# Recognizing an Acidic Strand: A Nanobody Against CheW

An exposed strand offers a partner backbone hydrogen bonds, but its side chains must be accommodated too. On the chemotaxis protein CheW from a Thermotogota bacterium, the site mixed greasy residues with glutamates, which are costly to strip of water, and an arginine projected from a nearby loop. All structures and binding effects described here were computed, and none should be taken as an experimental finding.

Target sequence: MWIPQGWLHDTKEGILVNESVELLEFKIGKQSLAFDVDAVEMVIEAPETTVVPGAPDFVRGVINLRGRIVTVIDLAMILELDIGDREPDQVLVLKVDGEEYGIPVHGVDEVFTIETSDIETPVSRSEKYVNKVKGIIKREDRLILYLDVNKILNIGEKEG

Starting nanobody: EVQLVESGGGLVQPGGSLRLSCAASGFSISGYSMAWFRQAPGKEREFVAESTYTGRLAYGASVVGRFTMSRDDSKNTVYLQMNSLRAEDTAVYYCAADTSSGGAPPNYYWGQGTLVTVSS

Folding the sequences together gives this model.
């Protein structure tokens, strides 16, 4: 019944509903990955991680971030990525629903915007991490896995 | 008298660059973590960048890859190089010195700020 005026009218540009997302690209080993930028609070140079005895294998430990204890999640282990011999030298600090998590990474690129029409859905198949991937973004020299941060953190936030 | 004085703000077009400086007086920045924050109208002050006294860097997610912080202890000055500026970067930018010790939460001493406007 009521339709927003800008949405209904066909302008000279040809009004199409354009959906876009802002993403932060990063690397683990040779794999390019991305999160929604809204989930990332900051990027820090990796501090020394304190091992927590008895934690699940995907928990690397904790770091002290400005007086807060932040759990460090081994995303490479969750996605079964080969990180090679070089240790990750940066940490993405995620903040989702008031909880903070650290993700060790090998490199971070700048925020970029992409239209959802340019994001390919994964092929229908039952692979070990397909439910953690929202889509695939093709670049001339690489593929970027667009990750579902909530699916990643559900596994990393296992109840005990 | 301890002071942090920011400079280099101004009006710039989207995609442009600016370099901010923060000159410290009354103390040596050597031995302190130094940071940049920004505050847009009606919003909370937002972390932008930090350089610890050992040179370890941190950046806010919205600026990583575009902004570079550096320090020159011999000139008692920190810098923020801002590239690929966007309208969302419009804010008053503040320099800060962390006066806390060890792993304690930061206790910042603030400059007066410098305005950066990225024109539409």

Numbering is sequential along each chain and follows no antibody scheme. Initially, binder Leu57 and Tyr59 in CDR2 paired through their backbones with target Glu45 and Val43, while CDR3 reached target Asn64, Arg66 and Gly67. Every mutation was in the binder, and each variant was compared with the baseline, the best design up to that point.

## 1. Positions 59, 105 and 106

With tyrosine 59 changed to proline, proline 105 to phenylalanine and proline 106 to serine, the binder was predicted to bind far less readily. No reliable pose emerged. Proline lacks an amide hydrogen and may have disrupted pairing with target Val43, but the CDR3 prolines that had rested against target Gly67 and Arg66 were also gone. The baseline stood.

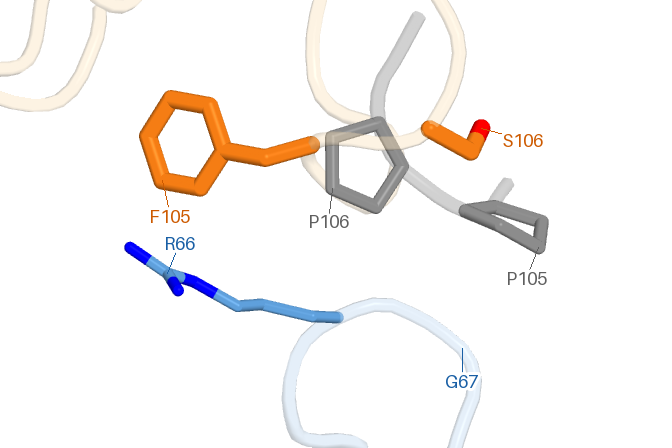
Proline 105 to phenylalanine and proline 106 to serine, overlaid on the earlier pose near target Arg66 and Gly67, with old side chains gray, new ones orange and target residues blue. These views use one predicted model apiece and draw its polar contacts as dashes; the discussion ignores those that don't recur across predictions.

## 2. Position 56

The arginine 56 to lysine mutant looked about even with the baseline in the model. Like arginine, this CDR2 lysine lay against target Glu45 and hydrogen-bonded to the backbone of target Ala46, suggesting that either long cation could serve. Binder Leu57 lost its packing with Glu45, and the mutation was not kept.

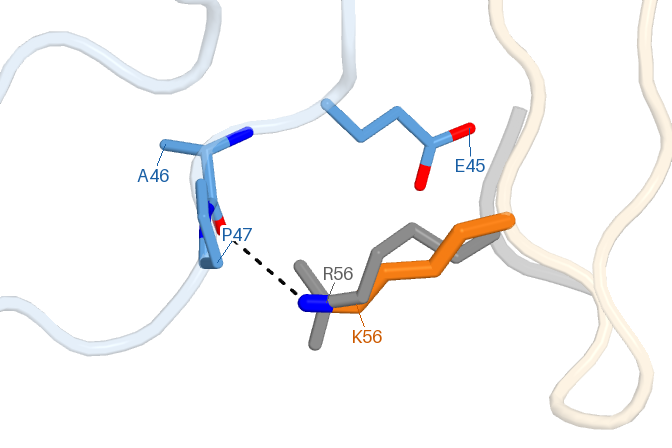
Arginine 56 to lysine beside target Glu45, Ala46 and Pro47.

## 3. Positions 56, 99 and 101

Once the binder acquired arginine 56 to lysine, threonine 99 to isoleucine and serine 101 to proline, the complex was predicted to be less stable. Lys56 preserved the arginine's contacts, and neither CDR3 position engaged the target before or after. Since lysine alone had been neutral, the loop mutations were the likelier cause, perhaps through conformation. The variant was dropped.

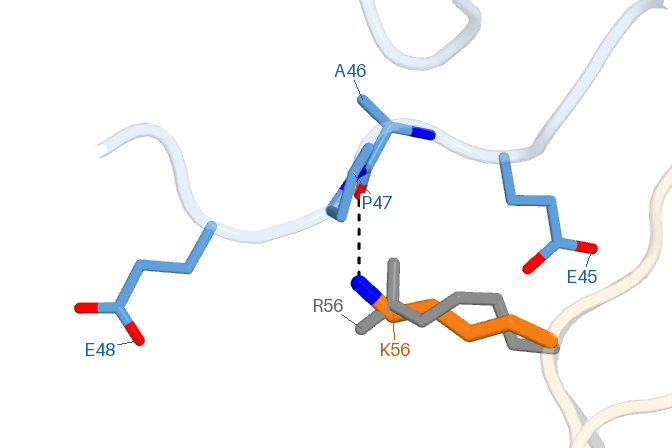
Arginine 56 to lysine with target Glu45, Ala46, Pro47 and Glu48.

## 4. Positions 56, 57 and 102

Arginine 56 to lysine, leucine 57 to lysine and glycine 102 to aspartate together improved predicted binding. Lys56 again held the arginine's contacts. Lys57 kept the backbone hydrogen bonds with target Glu45 but lost the leucine's packing, and Asp102 in CDR3 made no lasting contact. Added positive charge near the glutamate may have helped, although no salt bridge appeared there. All three mutations entered the baseline.

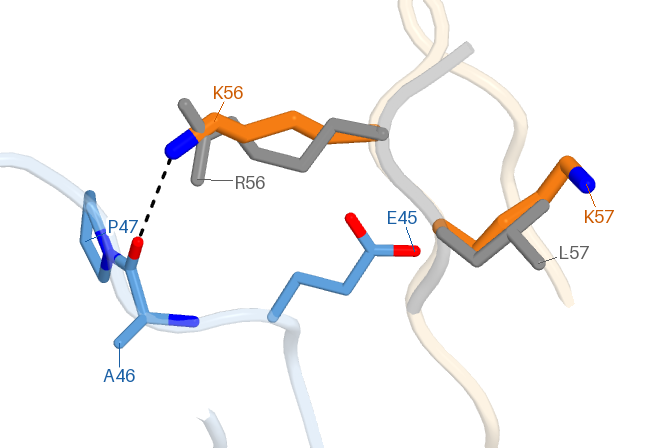
Leucine 57 to lysine and arginine 56 to lysine near target Glu45, Ala46 and Pro47.

## 5. Positions 50, 59 and 108

Glutamate 50 to lysine, tyrosine 59 to tryptophan and tyrosine 108 to phenylalanine gave a large loss in predicted affinity. The complex could not be placed with confidence. In the baseline, binder Glu50 in CDR2 had grazed target Arg66, and binder Tyr108 in CDR3 had hydrogen-bonded to it. Reversing a charge and deleting a hydroxyl beside this cation plausibly hurt, though the tryptophan's share was unresolved. None was retained.

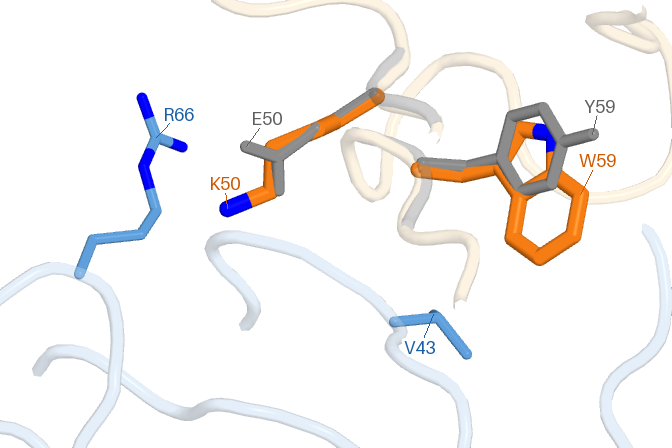
Tyrosine 59 to tryptophan and glutamate 50 to lysine, overlaid on the earlier pose with target Val43 and Arg66.

## 6. Positions 56, 104 and 108

Carrying lysine 56 to glutamate, alanine 104 to valine and tyrosine 108 to phenylalanine, the binder was expected to bind much less readily. Glu56 lost the bond to target Ala46 and only brushed target Glu45, consistent with repulsion. Val104 and Phe108 made no stable contact, and binder Gly103, Pro105 and Phe47 lost contacts with the target's Asn64–Gly67 segment. A new salt bridge from binder Asp98 to target Arg66 did not compensate, so the baseline remained.

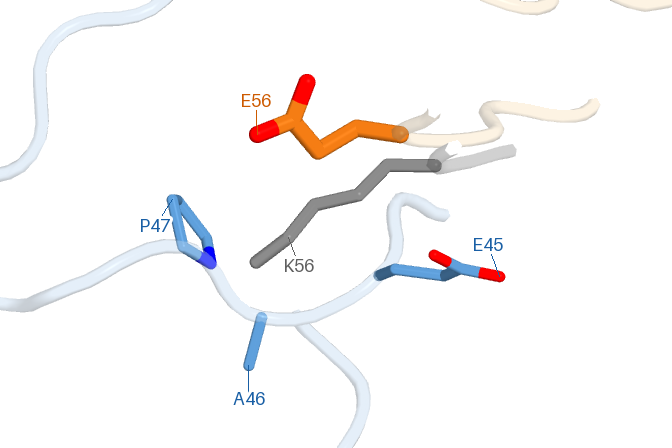
Lysine 56 to glutamate beside target Glu45, Ala46 and Pro47.

## 7. Positions 30, 59, 100 and 104

The mutant combining serine 30 to glycine, tyrosine 59 to tryptophan, serine 100 to glycine and alanine 104 to glycine looked like an improvement in the model. Trp59 kept the backbone bond to target Val43 and laid its larger ring against Val43 and Glu45, a plausible but unisolated source of the gain. Positions 30 (CDR1) and 100 stayed clear of the target, and 104 remained marginal. Binder Val64 gained contact with target Leu24, while the CDR3 prolines loosened. This became the baseline.

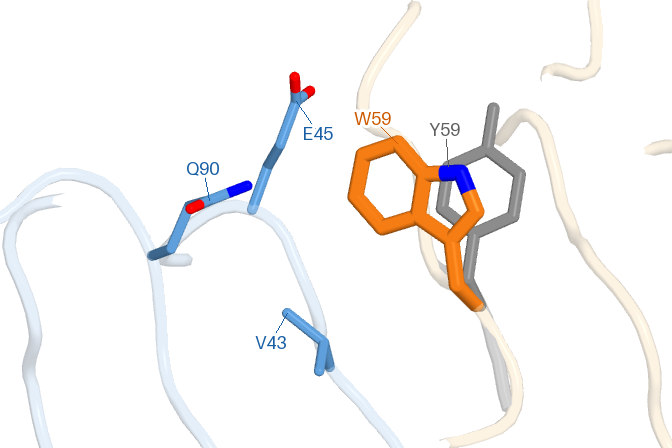
Tyrosine 59 to tryptophan with target Val43, Glu45 and Gln90.

## 8. Positions 55, 58 and 108

Given glycine 55 to alanine, alanine 58 to threonine and tyrosine 108 to phenylalanine, the modelled complex was much less stable. Thr58 reached target Met42 as well as Ile44, but positions 55 and 108 lost their faint contacts with target Glu45 and Arg66. A branched side chain may have crowded the paired strands, although Phe108 had also featured in earlier large losses. The variant was set aside.

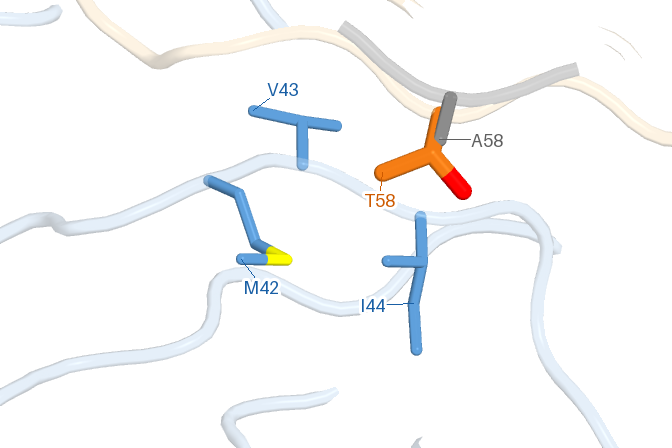
Alanine 58 to threonine near target Met42, Val43 and Ile44, with the old binder overlaid on the new pose.

## 9. Positions 55, 103, 105 and 106

Glycine 55 to glutamine, glycine 103 to leucine, proline 105 to serine and proline 106 to lysine weakened predicted binding. Gln55 remained at the fringe of target Glu45, and binder Lys56 lost its bond to target Ala46. All three CDR3 positions disengaged, ending the backbone bond to target Asn64, perhaps because the loop's shape depended on glycine and proline. Nothing was carried forward.

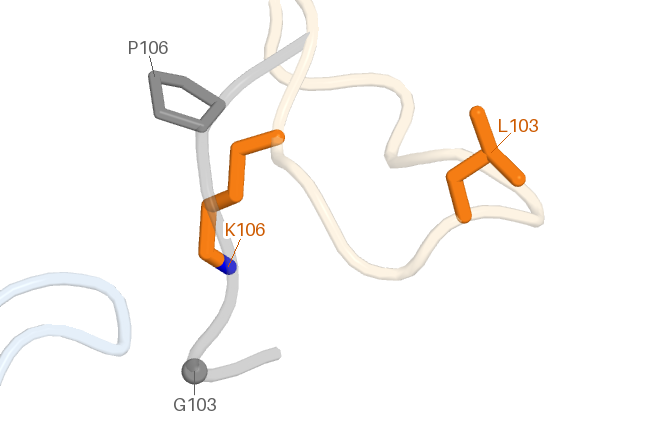
Glycine 103 to leucine and proline 106 to lysine, with the old binder overlaid on the new pose and no target residue close enough to draw.

## 10. Positions 28, 56, 59 and 103

Serine 28 to threonine, lysine 56 to arginine, tryptophan 59 to tyrosine and glycine 103 to serine lowered predicted affinity. Tyr59 retained the backbone bond but gave up the packing against target Val43 and Glu45, supporting a role for the larger ring. Arg56 met Glu45 without bonding to target Ala46, Ser103 still bonded to target Asn64, and Thr28 stayed away from the interface. The baseline was unchanged.

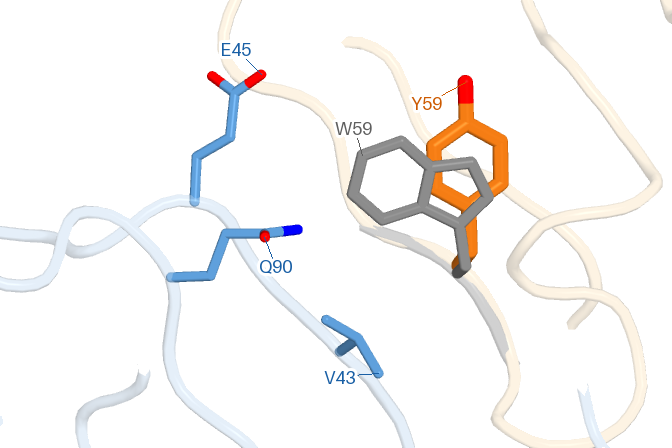
Tryptophan 59 to tyrosine with target Val43, Glu45 and Gln90.

## 11. Positions 58, 104 and 105

Bearing alanine 58 to tyrosine, glycine 104 to aspartate and proline 105 to glutamate, the binder was predicted to engage far less readily. Tyr58 spread from target Ile44 to Met42 and Leu65, yet binder Gly103 and Val64 lost contact with target Asn64 and Leu24, suggesting that the ring acted as a wedge. Both new acids merely skimmed target Arg66 and Gly67. The variant was discarded.

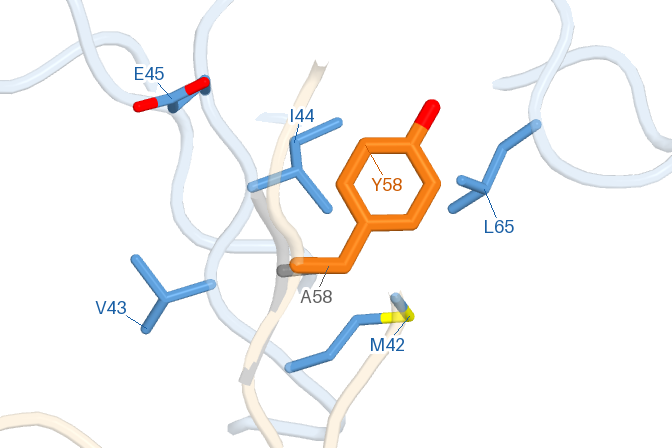
Alanine 58 to tyrosine among target Met42, Val43, Ile44, Glu45 and Leu65.

## 12. Position 28

The serine 28 to proline mutant looked essentially neutral in the prediction. This CDR1 position made no lasting contact either way. Elsewhere, binder Pro106 settled against target Arg66 while binder Val64 left target Leu24. Serine was retained.

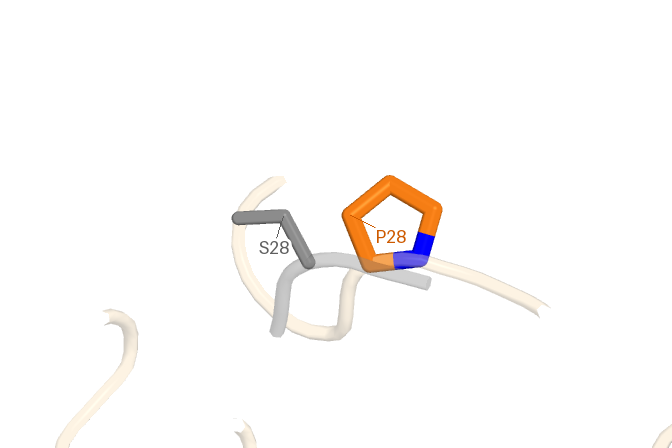
Serine 28 to proline, with no target residue close enough to draw.

## 13. Position 99

When the binder acquired threonine 99 to lysine, the complex was computed to be more stable. Neither side chain held a contact with the target, so the interface did not explain the gain. Long-range attraction to the acidic target or a change in CDR3 conformation was possible. Lys99 joined the baseline.

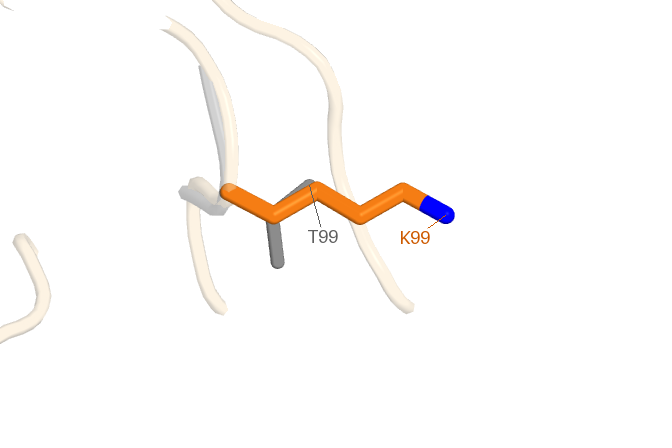
Threonine 99 to lysine, with no target residue near enough to show.

## 14. Positions 56, 57 and 103

Lysine 56 to histidine, lysine 57 to tyrosine and glycine 103 to asparagine greatly weakened predicted binding. The shorter His56 lost the bond to target Ala46. Tyr57 preserved the contacts with target Glu45, and Asn103 bonded to target Asn64, though no longer through its own backbone. Removing both positive charges beside Glu45 was a plausible cause. The baseline held.

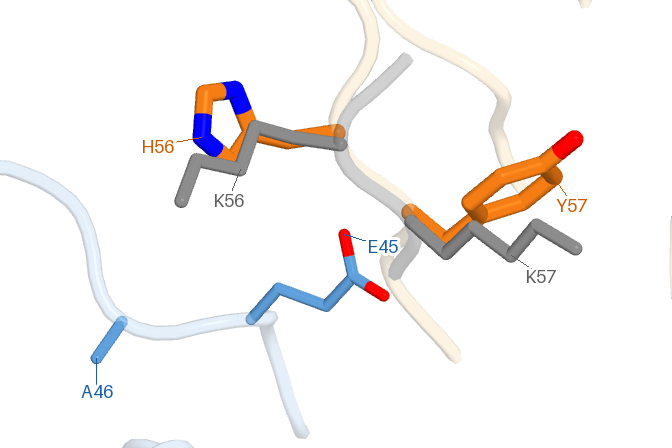
Lysine 57 to tyrosine and lysine 56 to histidine beside target Glu45 and Ala46.

## 15. Position 106

Proline 106 to aspartate brought a loss in predicted affinity. The proline had lightly touched target Arg66, whereas the aspartate made no steady contact despite its complementary charge. Binder Asp98 gained a salt bridge to that arginine, but binder Phe47 lost contact with it and Gly103 released target Asn64. Proline probably helped shape the loop, and it was kept.

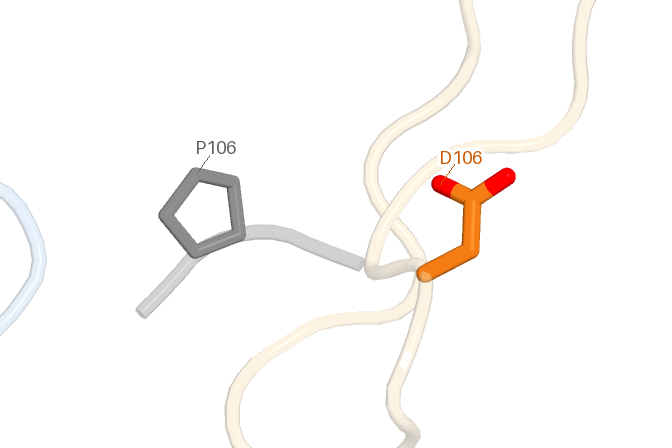
Proline 106 to aspartate, with the old binder overlaid on the new pose and no target residue close enough to draw.

## What the target asks of a binder

The best design was variant 13, which combined Gly30, Lys56, Lys57, Trp59, Lys99, Gly100, Asp102 and Gly104. It had a confidently modelled interface and was predicted to bind far better than the starting nanobody.

Final nanobody: EVQLVESGGGLVQPGGSLRLSCAASGFSIGGYSMAWFRQAPGKEREFVAESTYTGKKAWGASVVGRFTMSRDDSKNTVYLQMNSLRAEDTAVYYCAADKGSDGGPPNYYWGQGTLVTVSS

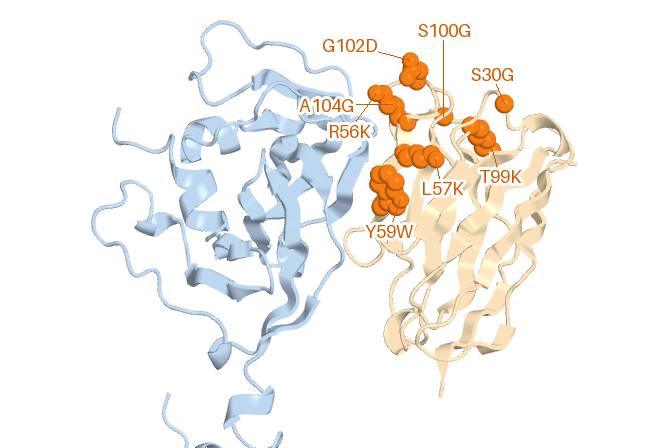
The whole final complex, with the target pale blue, the binder pale orange and side chains that differ from the start as orange spheres.

The predictions favored backbone pairing of binder positions 57 and 59 with target Glu45 and Val43, with long cations at 56 and 57, a small residue at 58 and tryptophan at 59. Around target Arg66, they favored keeping binder Phe47, Tyr108 and Glu50, the last forming a salt bridge in the final model. Binder Gly103 and Pro106 appeared to support the approach to target Asn64, and lysine was preferred at 99 for reasons the contacts left open. The unmutated framework completed the interface, with binder Ala61 against target Val40, Val64 against target Val43 and Val108, and Arg66 and Arg86 at target Glu110.

The predictions disfavored aspartate at binder position 106. On the less direct evidence of combined mutations, they also argued against an acid at 56, a cation at 50, bulk at 58, proline at 59 and removal of the hydroxyl at 108.